Researcher: The target is a yippee-like protein from flowering plants, and the binder is a nanobody modelled against a site made of strands and loops.

Target sequence: MAELVGPRVYSCCNCRNHVCLHDDIISKAFQGRNGRAFLFSHAMNIVVGPKEDRQLITGLHTVADIYCRDCREVLGWKYERAYEETQKYKEGKFIFEKSKIVKENW

Starting nanobody: EVQLLESGGGEVQPGGSLRLSCAASGFTFSTGVMSWYRQAPGKQREWVSTITPEGRTKYAESVKGRFTISRDNAKNTLYLQMSSLRAEDTAVYYCAAWDVTGTYYVVKDYWGQGTLVTVKP

Modelled complex:
């Protein structure tokens, strides 16, 4: 049968909920807690946890972990605020750790 | 005060069935994302099933085809119908809910006290 033609979707590694799109990747040059991570402009079917401040190599940020809405697997984090001007492009954007997502039908 | 109260656990033979209930109060049940989790002795708590406010259901691979999650918004009650039970299903089963604002910000995560299911060898 023909393959589905449409956007390239990543799914939650645990329950396969659709959570982000390949075409929404802003940068592949990030590192998460468990390996590579990608910065995305949008996320779907996630919930945002409590805010916390983190002192990163690039300066102070306010972040919140993001969870799969259905199974509560931690998938990455959202940048709520960046205090350094050069880092403000991250605000409102989502990190997904590569180990927490799988390609859906591609 | 939010309360989630699980019931319906007990001992059952392999291949048997049980129906778990979770009575909810203290939040808007009809908009909640409701889930079942379980924790076997010495194991991490694991996700079992979720039902969304819209009625979409999802299941862990280990329970697909054997468990059915449902909700009754008029009674503020979540259910888990378990069938074809196996020894590996022995665990304390927990009801959980997200309380969120807007479309996706978590306000509070609520958990019940659990109900024990034992599947005898």
């Amino acid at each position: 049968m023909a393959e589905l033609v449409g956007p390239r979707v990543y799914s939650c590694c645990n329950c396969r909920n659709h959570v982000c799109l390949h075409d929404d990747i802003i940068s592949k040059a990030f590192q998460g807690r468990n390996g590579r991570a990608f910065l995305f402009s949008h996320a779907m079917n996630i919930v945002v946890g409590p805010k916390e401040d983190r002192q990163l190599i690039t300066g102070l940020h306010t972040v919140a972990d993001i969870y799969c809405r259905d199974c509560r697997e931690v998938l990455g984090w959202k940048y709520e605020r960046a205090y350094e001007e050069t880092q403000k492009y991250k605000e409102g954007k989502f990190i997904f750790e590569k180990s927490k997502i799988v390609k859906e039908n591609w | 005060e939010v309360q989630l109260l699980e019931s319906g656990g007990g001992e059952v033979q392999p291949g048997g069935s049980l129906r778990l209930s979770c009575a909810a109060s203290g939040f808007t049940f009809s908009t909640g994302v409701m889930s079942w989790y379980r924790q076997a002795p010495g194991k991490q708590r694991e996700w079992v099933s979720t039902i969304t406010p819209e009625g979409r259901t999802k299941y862990a691979e280990s329970v697909k085809g054997r468990f059915t999650i449902s909700r009754d918004n008029a009674k503020n009650t979540l259910y888990l119908q378990m069938s074809s039970l196996r020894a590996e299903d022995t665990a304390v089963y927990y009801c959980a809910a997200w309380d969120v604002t807007g479309t996706y910000y978590v306000v509070k995560d609520y958990w019940g006290q659990g109900t024990l299911v034992t599947v005898k060898p």

What does the site offer?

Modeller: The target's strands present hydrophobic I46, V47, V48, Y67 and F94, along with charged K78 and E80. Its loops contribute C15, N17 and a highly charged stretch, R69, D70, C71 and R72. Numbering runs sequentially along each chain, with no antibody scheme. All structures and outcomes here are computed rather than measured.

Researcher: The binder's T50, in CDR2, rests against target D70 and hydrogen-bonds to its backbone. If the starting design acquires T50V, which way would binding move?

Modeller: Sharply downward, most likely. The mutant has no reliable predicted pose. Valine is similar in size but lacks the hydroxyl, so this starting interface may depend on that hydrogen bond.

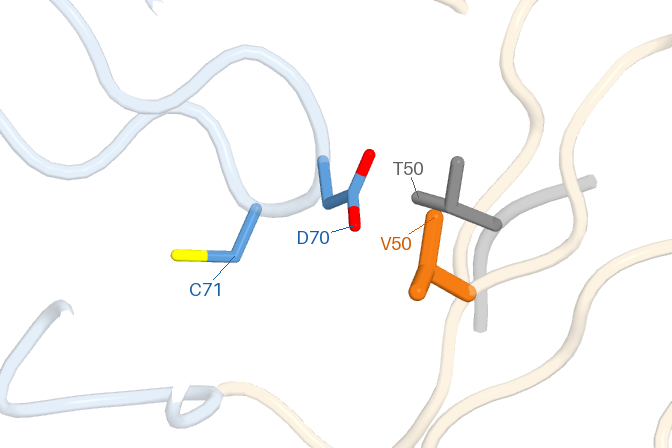
T50V beside target D70 and C71, with the old side chain gray, the new one orange and target residues blue. The close-ups each come from a single predicted structure, whose polar contacts are dashed; the description keeps to bonds found in a majority of the models.

Researcher: The binder's R56, in CDR2, sits near the like-charged target R69, while W98 in CDR3 lies against target V47, Y67 and R72. With R56Y and W98Q, should we expect improvement?

Modeller: No, expect a large decline, with the binder's placement uncertain. Losing tryptophan's broad surface is a plausible cause, though the two mutations aren't separated here.

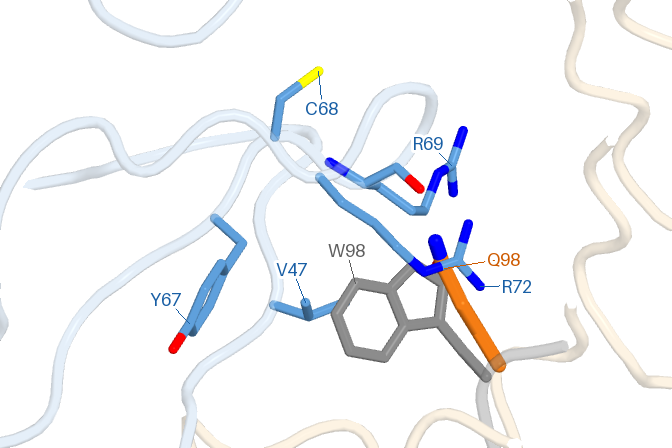
W98Q superimposed on the earlier design's pose, with target V47, Y67, R69 and R72.

Researcher: The binder's V33, in CDR1, touches target R69, and K58 in CDR2 touches target N17 and D70. Do V33I and K58R, combined with T50V beside D70, improve binding?

Modeller: No, predicted binding is far worse, and no dependable pose emerges. T50V alone fares similarly, so the missing hydroxyl could be explanation enough.

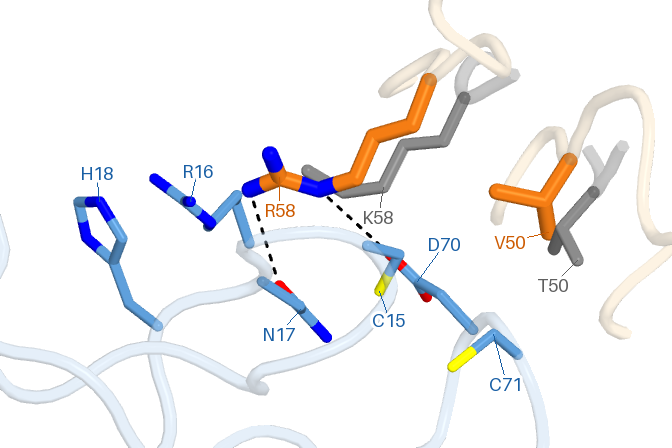
K58R and T50V near target C15, N17, D70 and C71.

Researcher: In CDR3, the binder's Y104 covers target I46 and V48 and pairs backbones with V48. Its G32 and D99 make no lasting contact. After G32A, D99T and Y104S, is it a worse binder than the running best?

Modeller: Yes, it is predicted to bind much worse, and its position is unresolved. Serine could keep the backbone bond but hardly replace the ring's hydrophobic packing. The other mutations may contribute too.

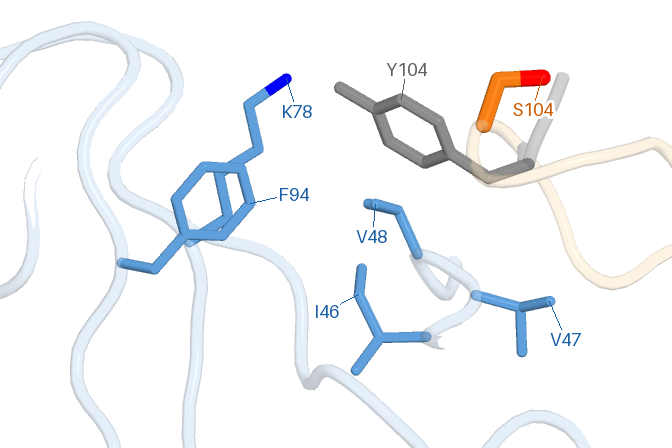
Y104S with target I46, V48 and F94.

Researcher: The binder's T52, in CDR2, only grazes target R69 and D70, which its V33 and K58 respectively contact. Would V33D, T52F and K58R hurt how it sticks?

Modeller: Yes, they're predicted to hurt. There is no trustworthy pose to inspect, but a charge at a packing position or a bulky ring beside the loop might be responsible.

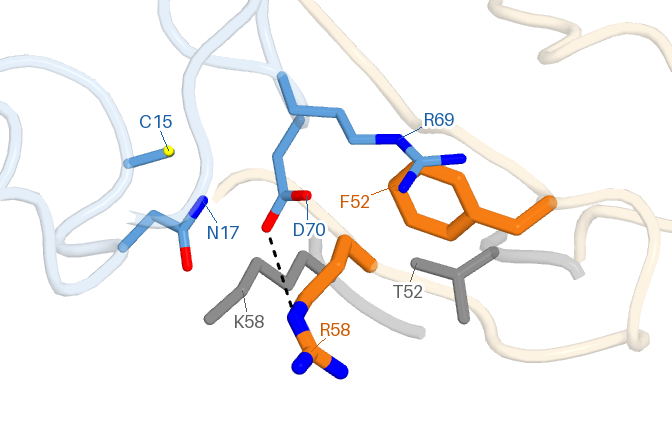
K58R and T52F near target C15, N17, R69 and D70.

Researcher: Suppose the running best acquires just V33I and K58R, at those contacts with target R69, N17 and D70. Where would binding move?

Modeller: Probably nowhere, so the starting design stays. I33 still meets R69, which the binder's W98 now touches too. R58 adds a salt bridge to target D70 and a hydrogen bond to the C15 backbone, yet these extra contacts bring no clear predicted gain.

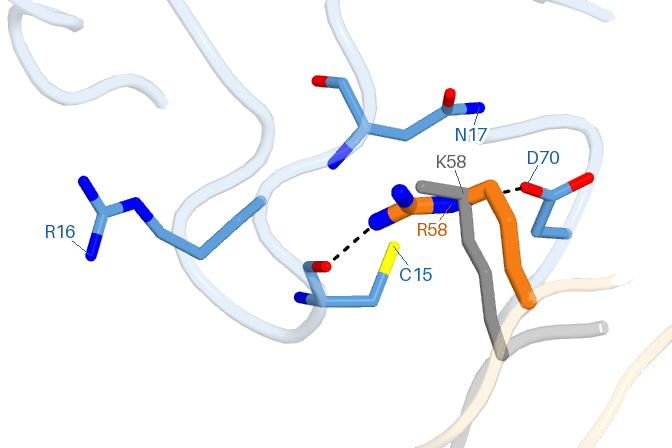
K58R with target C15, R16, N17 and D70.

Researcher: The binder's G32, in CDR1, has no stable target contact. Should we expect G32A alone to improve things?

Modeller: No, expect a decline and an uncertain pose. Contacts don't explain it. Perhaps the loop needs glycine's small size or backbone freedom.

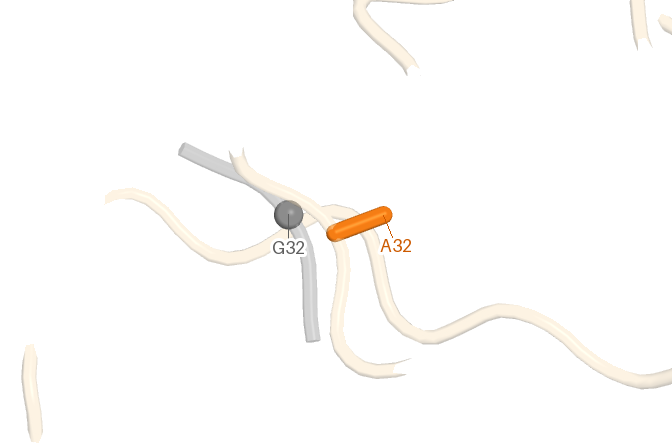
G32A, with no target residue close enough to draw.

Researcher: The binder's T52 skims target R69 and D70, K58 leans on N17 and D70, and D99 in CDR3 has no steady partner. Do T52H, K58R and D99E improve binding?

Modeller: Yes, in the prediction, and this becomes the running best. H52 lies against target R69 and hydrogen-bonds to it and D70. R58 bonds to D70 and the C15 backbone, W98 gains contact with target C68 and R69, and E99 stays unengaged. Histidine's polar ring plausibly suits this charged loop, but no mutant isolates it.

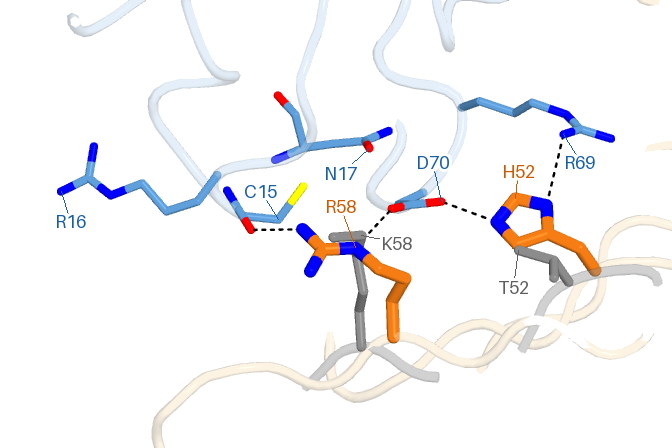
K58R and T52H with target C15, N17, R69 and D70.

Researcher: The binder's R56 still sits near the positive target R69. Is it a worse binder after R56K than the new running best?

Modeller: No, it should bind about the same, and the mutation isn't kept. K56 makes no persistent contact, while the binder's E54 gains a salt bridge with R69. Arginine seems dispensable here.

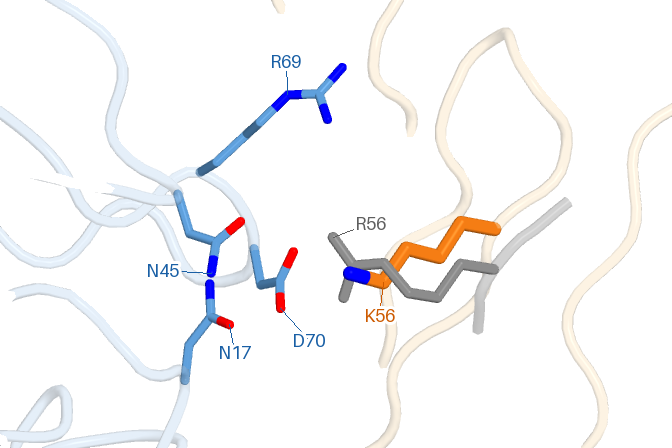
R56K with target N17, N45, R69 and D70.

Researcher: The binder's Y105, in CDR3, presses against target V48 and hydrogen-bonds to K78. Would Y105L hurt?

Modeller: Yes, it's predicted to hurt. L105 only brushes target V47, V48 and G49. Leucine lacks tyrosine's reach and hydroxyl, which probably matter where a hydrophobic patch borders charged residues.

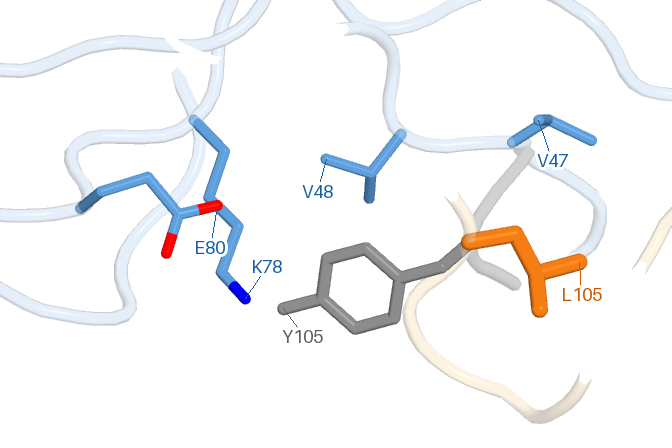
Y105L with target V47, V48, K78 and E80.

Researcher: The binder's T50 bonds to the target's D70 backbone, and its Y105 to K78. If the running best acquires T50N and Y105V, which way would binding go?

Modeller: Steeply downward, most likely, with no settled pose. Asparagine may fit poorly in threonine's place, and valine is probably too short to stand in for tyrosine. Either could dominate.

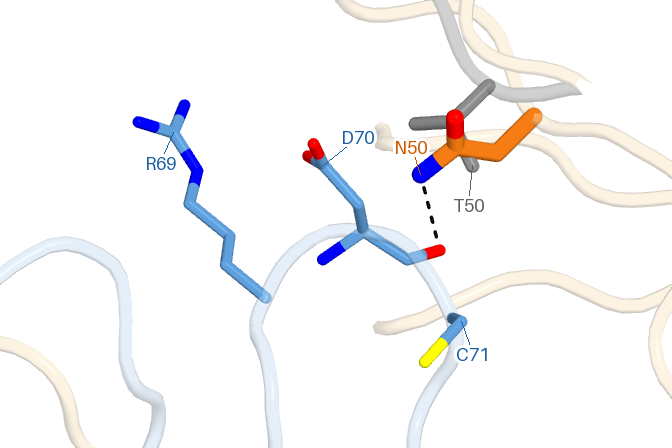
T50N beside target R69, D70 and C71.

Researcher: The binder's S35, in CDR1, hydrogen-bonds to target R72, and H52 to R69 and D70. Its V106, in CDR3, touches target V47 and pairs backbones with V48. Should we expect improvement from S35R, H52R and V106S?

Modeller: No, expect a large decline. The mutant can't be placed reliably. The new arginines may crowd or repel target R69 and R72, while serine offers V47 less hydrophobic surface.

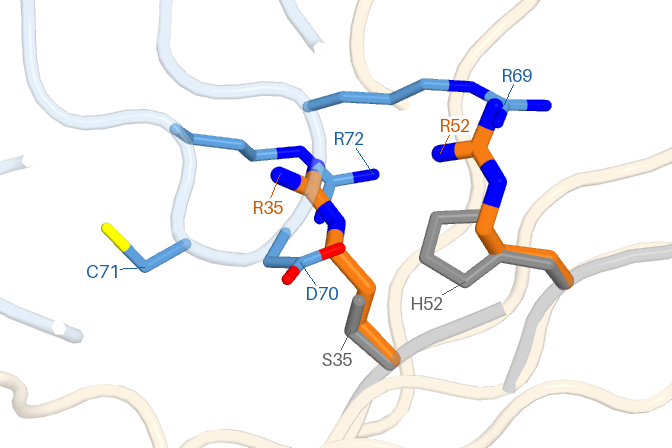
H52R and S35R superimposed on the earlier design's pose, with target R69, D70, C71 and R72.

Researcher: The binder's R58 forms a salt bridge with target D70 and a hydrogen bond to the C15 backbone. Does R58M improve binding?

Modeller: No, it makes predicted binding far worse and leaves the pose in doubt. Methionine is long but uncharged, and since lysine is tolerated in the starting design, positive charge is probably what counts.

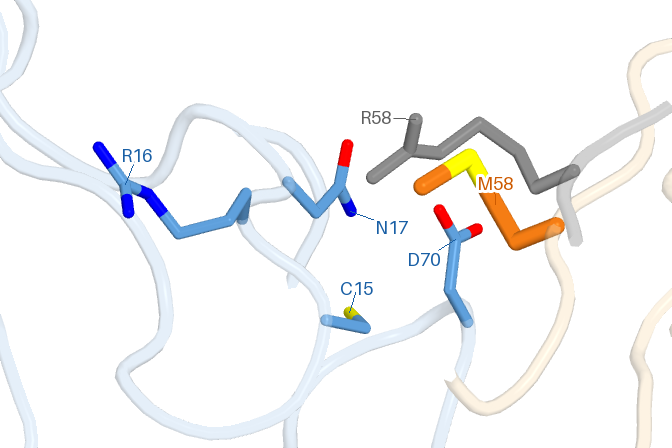
R58M with target C15, R16, N17 and D70.

Researcher: The binder's V33 now only just reaches target R69 and R72. After V33I alone, is it a worse binder than the running best?

Modeller: No, it is predicted to bind better, and V33I is carried forward. I33 settles against R69, although the binder's S35 loses its hydrogen bond to R72. The extra carbon may close a gap absent from the starting design, where valine already reaches R69.

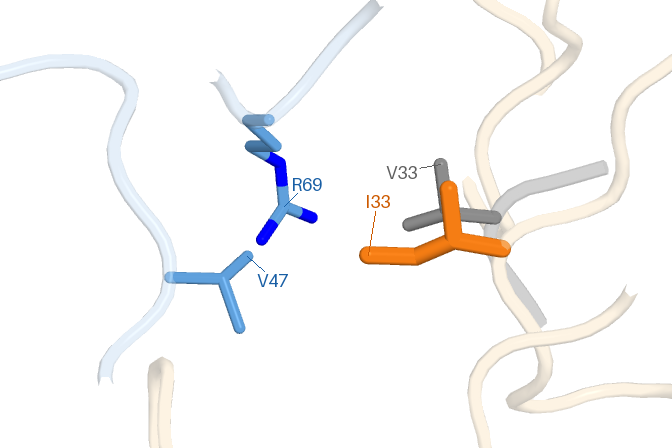
V33I with target V47 and R69.

Researcher: The binder's T50 retains its packing and backbone bond with target D70, while K108 in CDR3 has no regular contact. Would T50V with K108G hurt?

Modeller: No, they should help, actually, and this is the new running best. V50 touches D70 without the hydrogen bond, G108 makes no steady contact, and the binder's A97 backbone gains a bond to target R72. With H52 and R58 now holding D70, the hydroxyl may be expendable, or glycine may let CDR3 adjust. Neither mutation can take sole credit.

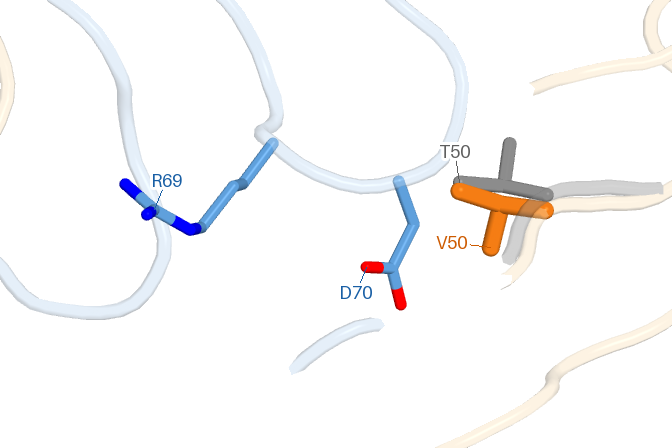
T50V with target R69 and D70.

Researcher: At the base of CDR3, the binder's A96 grazes target R72. Its Y104 now covers target I46, V48 and F94. With A96E and Y104L, which direction would binding move?

Modeller: Far downward, most likely. E96 forms a salt bridge with R72, but the binder's Y37 and A97 lose their hydrogen bonds to that arginine. L104 keeps its V48 contacts but loses I46 and F94. The new charge pair apparently cannot offset these losses.

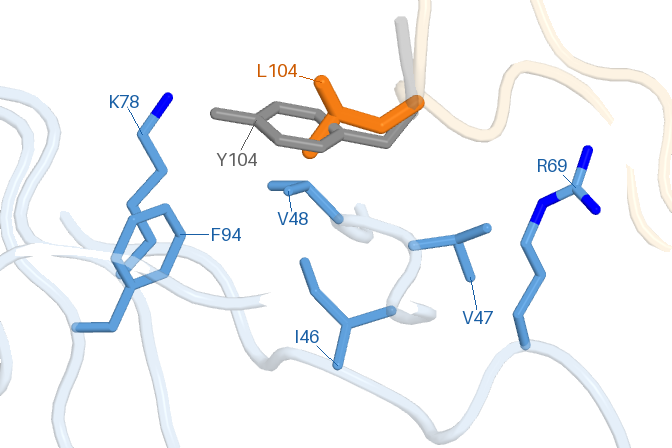
Y104L with target I46, V47, V48 and F94.

Researcher: The binder's S35 brushes target D70, H52 engages R69 and D70, and R58 contacts C15, N17 and D70. If we introduce S35D, H52I and R58N, should it improve?

Modeller: No, expect a severe decline, without a credible pose. Removing partners of target D70 while placing a negative charge nearby probably undermines the hold on that loop.

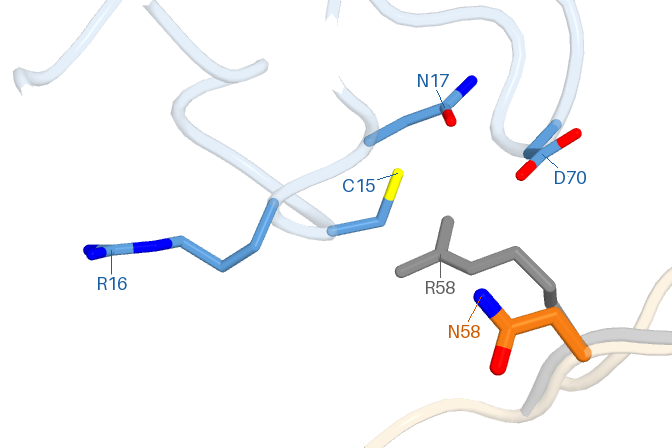
R58N superimposed on the earlier design's pose, with target C15, R16, N17 and D70.

Researcher: The binder's W98 spans target V47, Y67, R69 and R72. Does W98Q alone improve binding?

Modeller: No, it makes predicted binding worse. Q98 retains only R72, and packing is also lost between binder Y105 and target E80, and between binder W111 and target R72. The large ring likely ties the strand and loop contacts together.

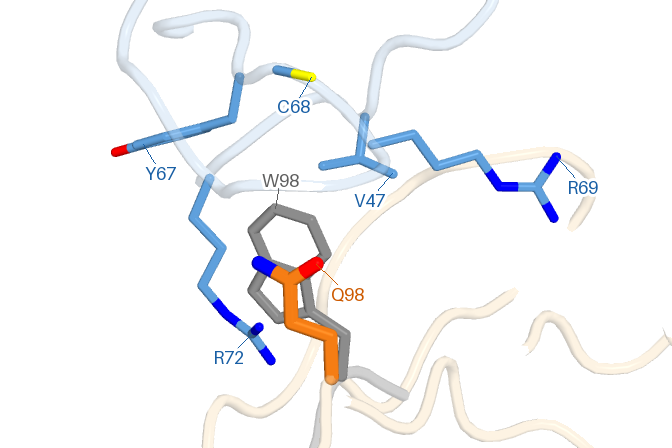
W98Q with target V47, Y67, R69 and R72.

Researcher: Which design is best overall?

Modeller: The one carrying V33I, T50V, T52H, K58R, D99E and K108G. It is predicted to bind far better than the start, with a confidently modelled interface.

Final nanobody: EVQLLESGGGEVQPGGSLRLSCAASGFTFSTGIMSWYRQAPGKQREWVSVIHPEGRTRYAESVKGRFTISRDNAKNTLYLQMSSLRAEDTAVYYCAAWEVTGTYYVVGDYWGQGTLVTVKP

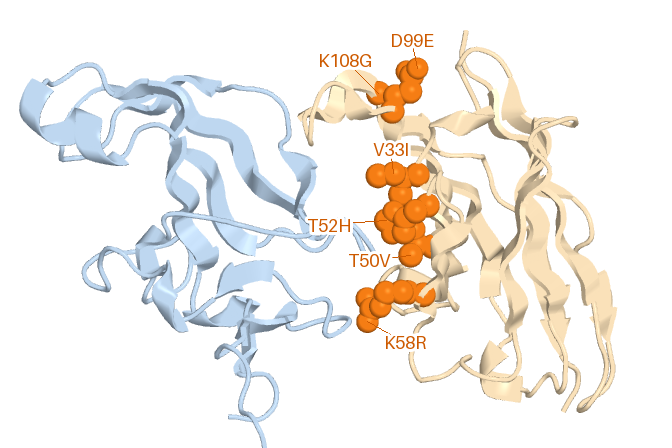
The final complex, with the target pale blue, the binder pale orange and side chains that differ from the start as orange spheres.

Researcher: What does this target want from a binder?

Modeller: Along the strands, the predictions favor large aromatics in CDR3: W98 over target V47 and Y67, Y104 over I46, V48 and F94, and Y105 hydrogen-bonding to K78 and E80. The backbones of binder Y104 and V106 pair with target V48.

At the loops, they favor isoleucine at binder position 33 against target R69, a positive side chain at 58 for D70, and probably a polar ring at 52 between them. In the final model, binder R56 also forms a salt bridge with D70, framework W47 lies over target C15, D70 and C71, and binder Y37, D109, W111 and the A97 backbone surround target R72.

The predictions argue against shrinking those CDR3 aromatics, neutralizing position 58 or putting alanine at 32. Charges at 35 or 96 also look risky, though they appear only alongside other mutations. Position 50 depends on its setting: the predictions favor threonine in the starting design, and accept valine in one that also carries G108 and has more contacts around target D70.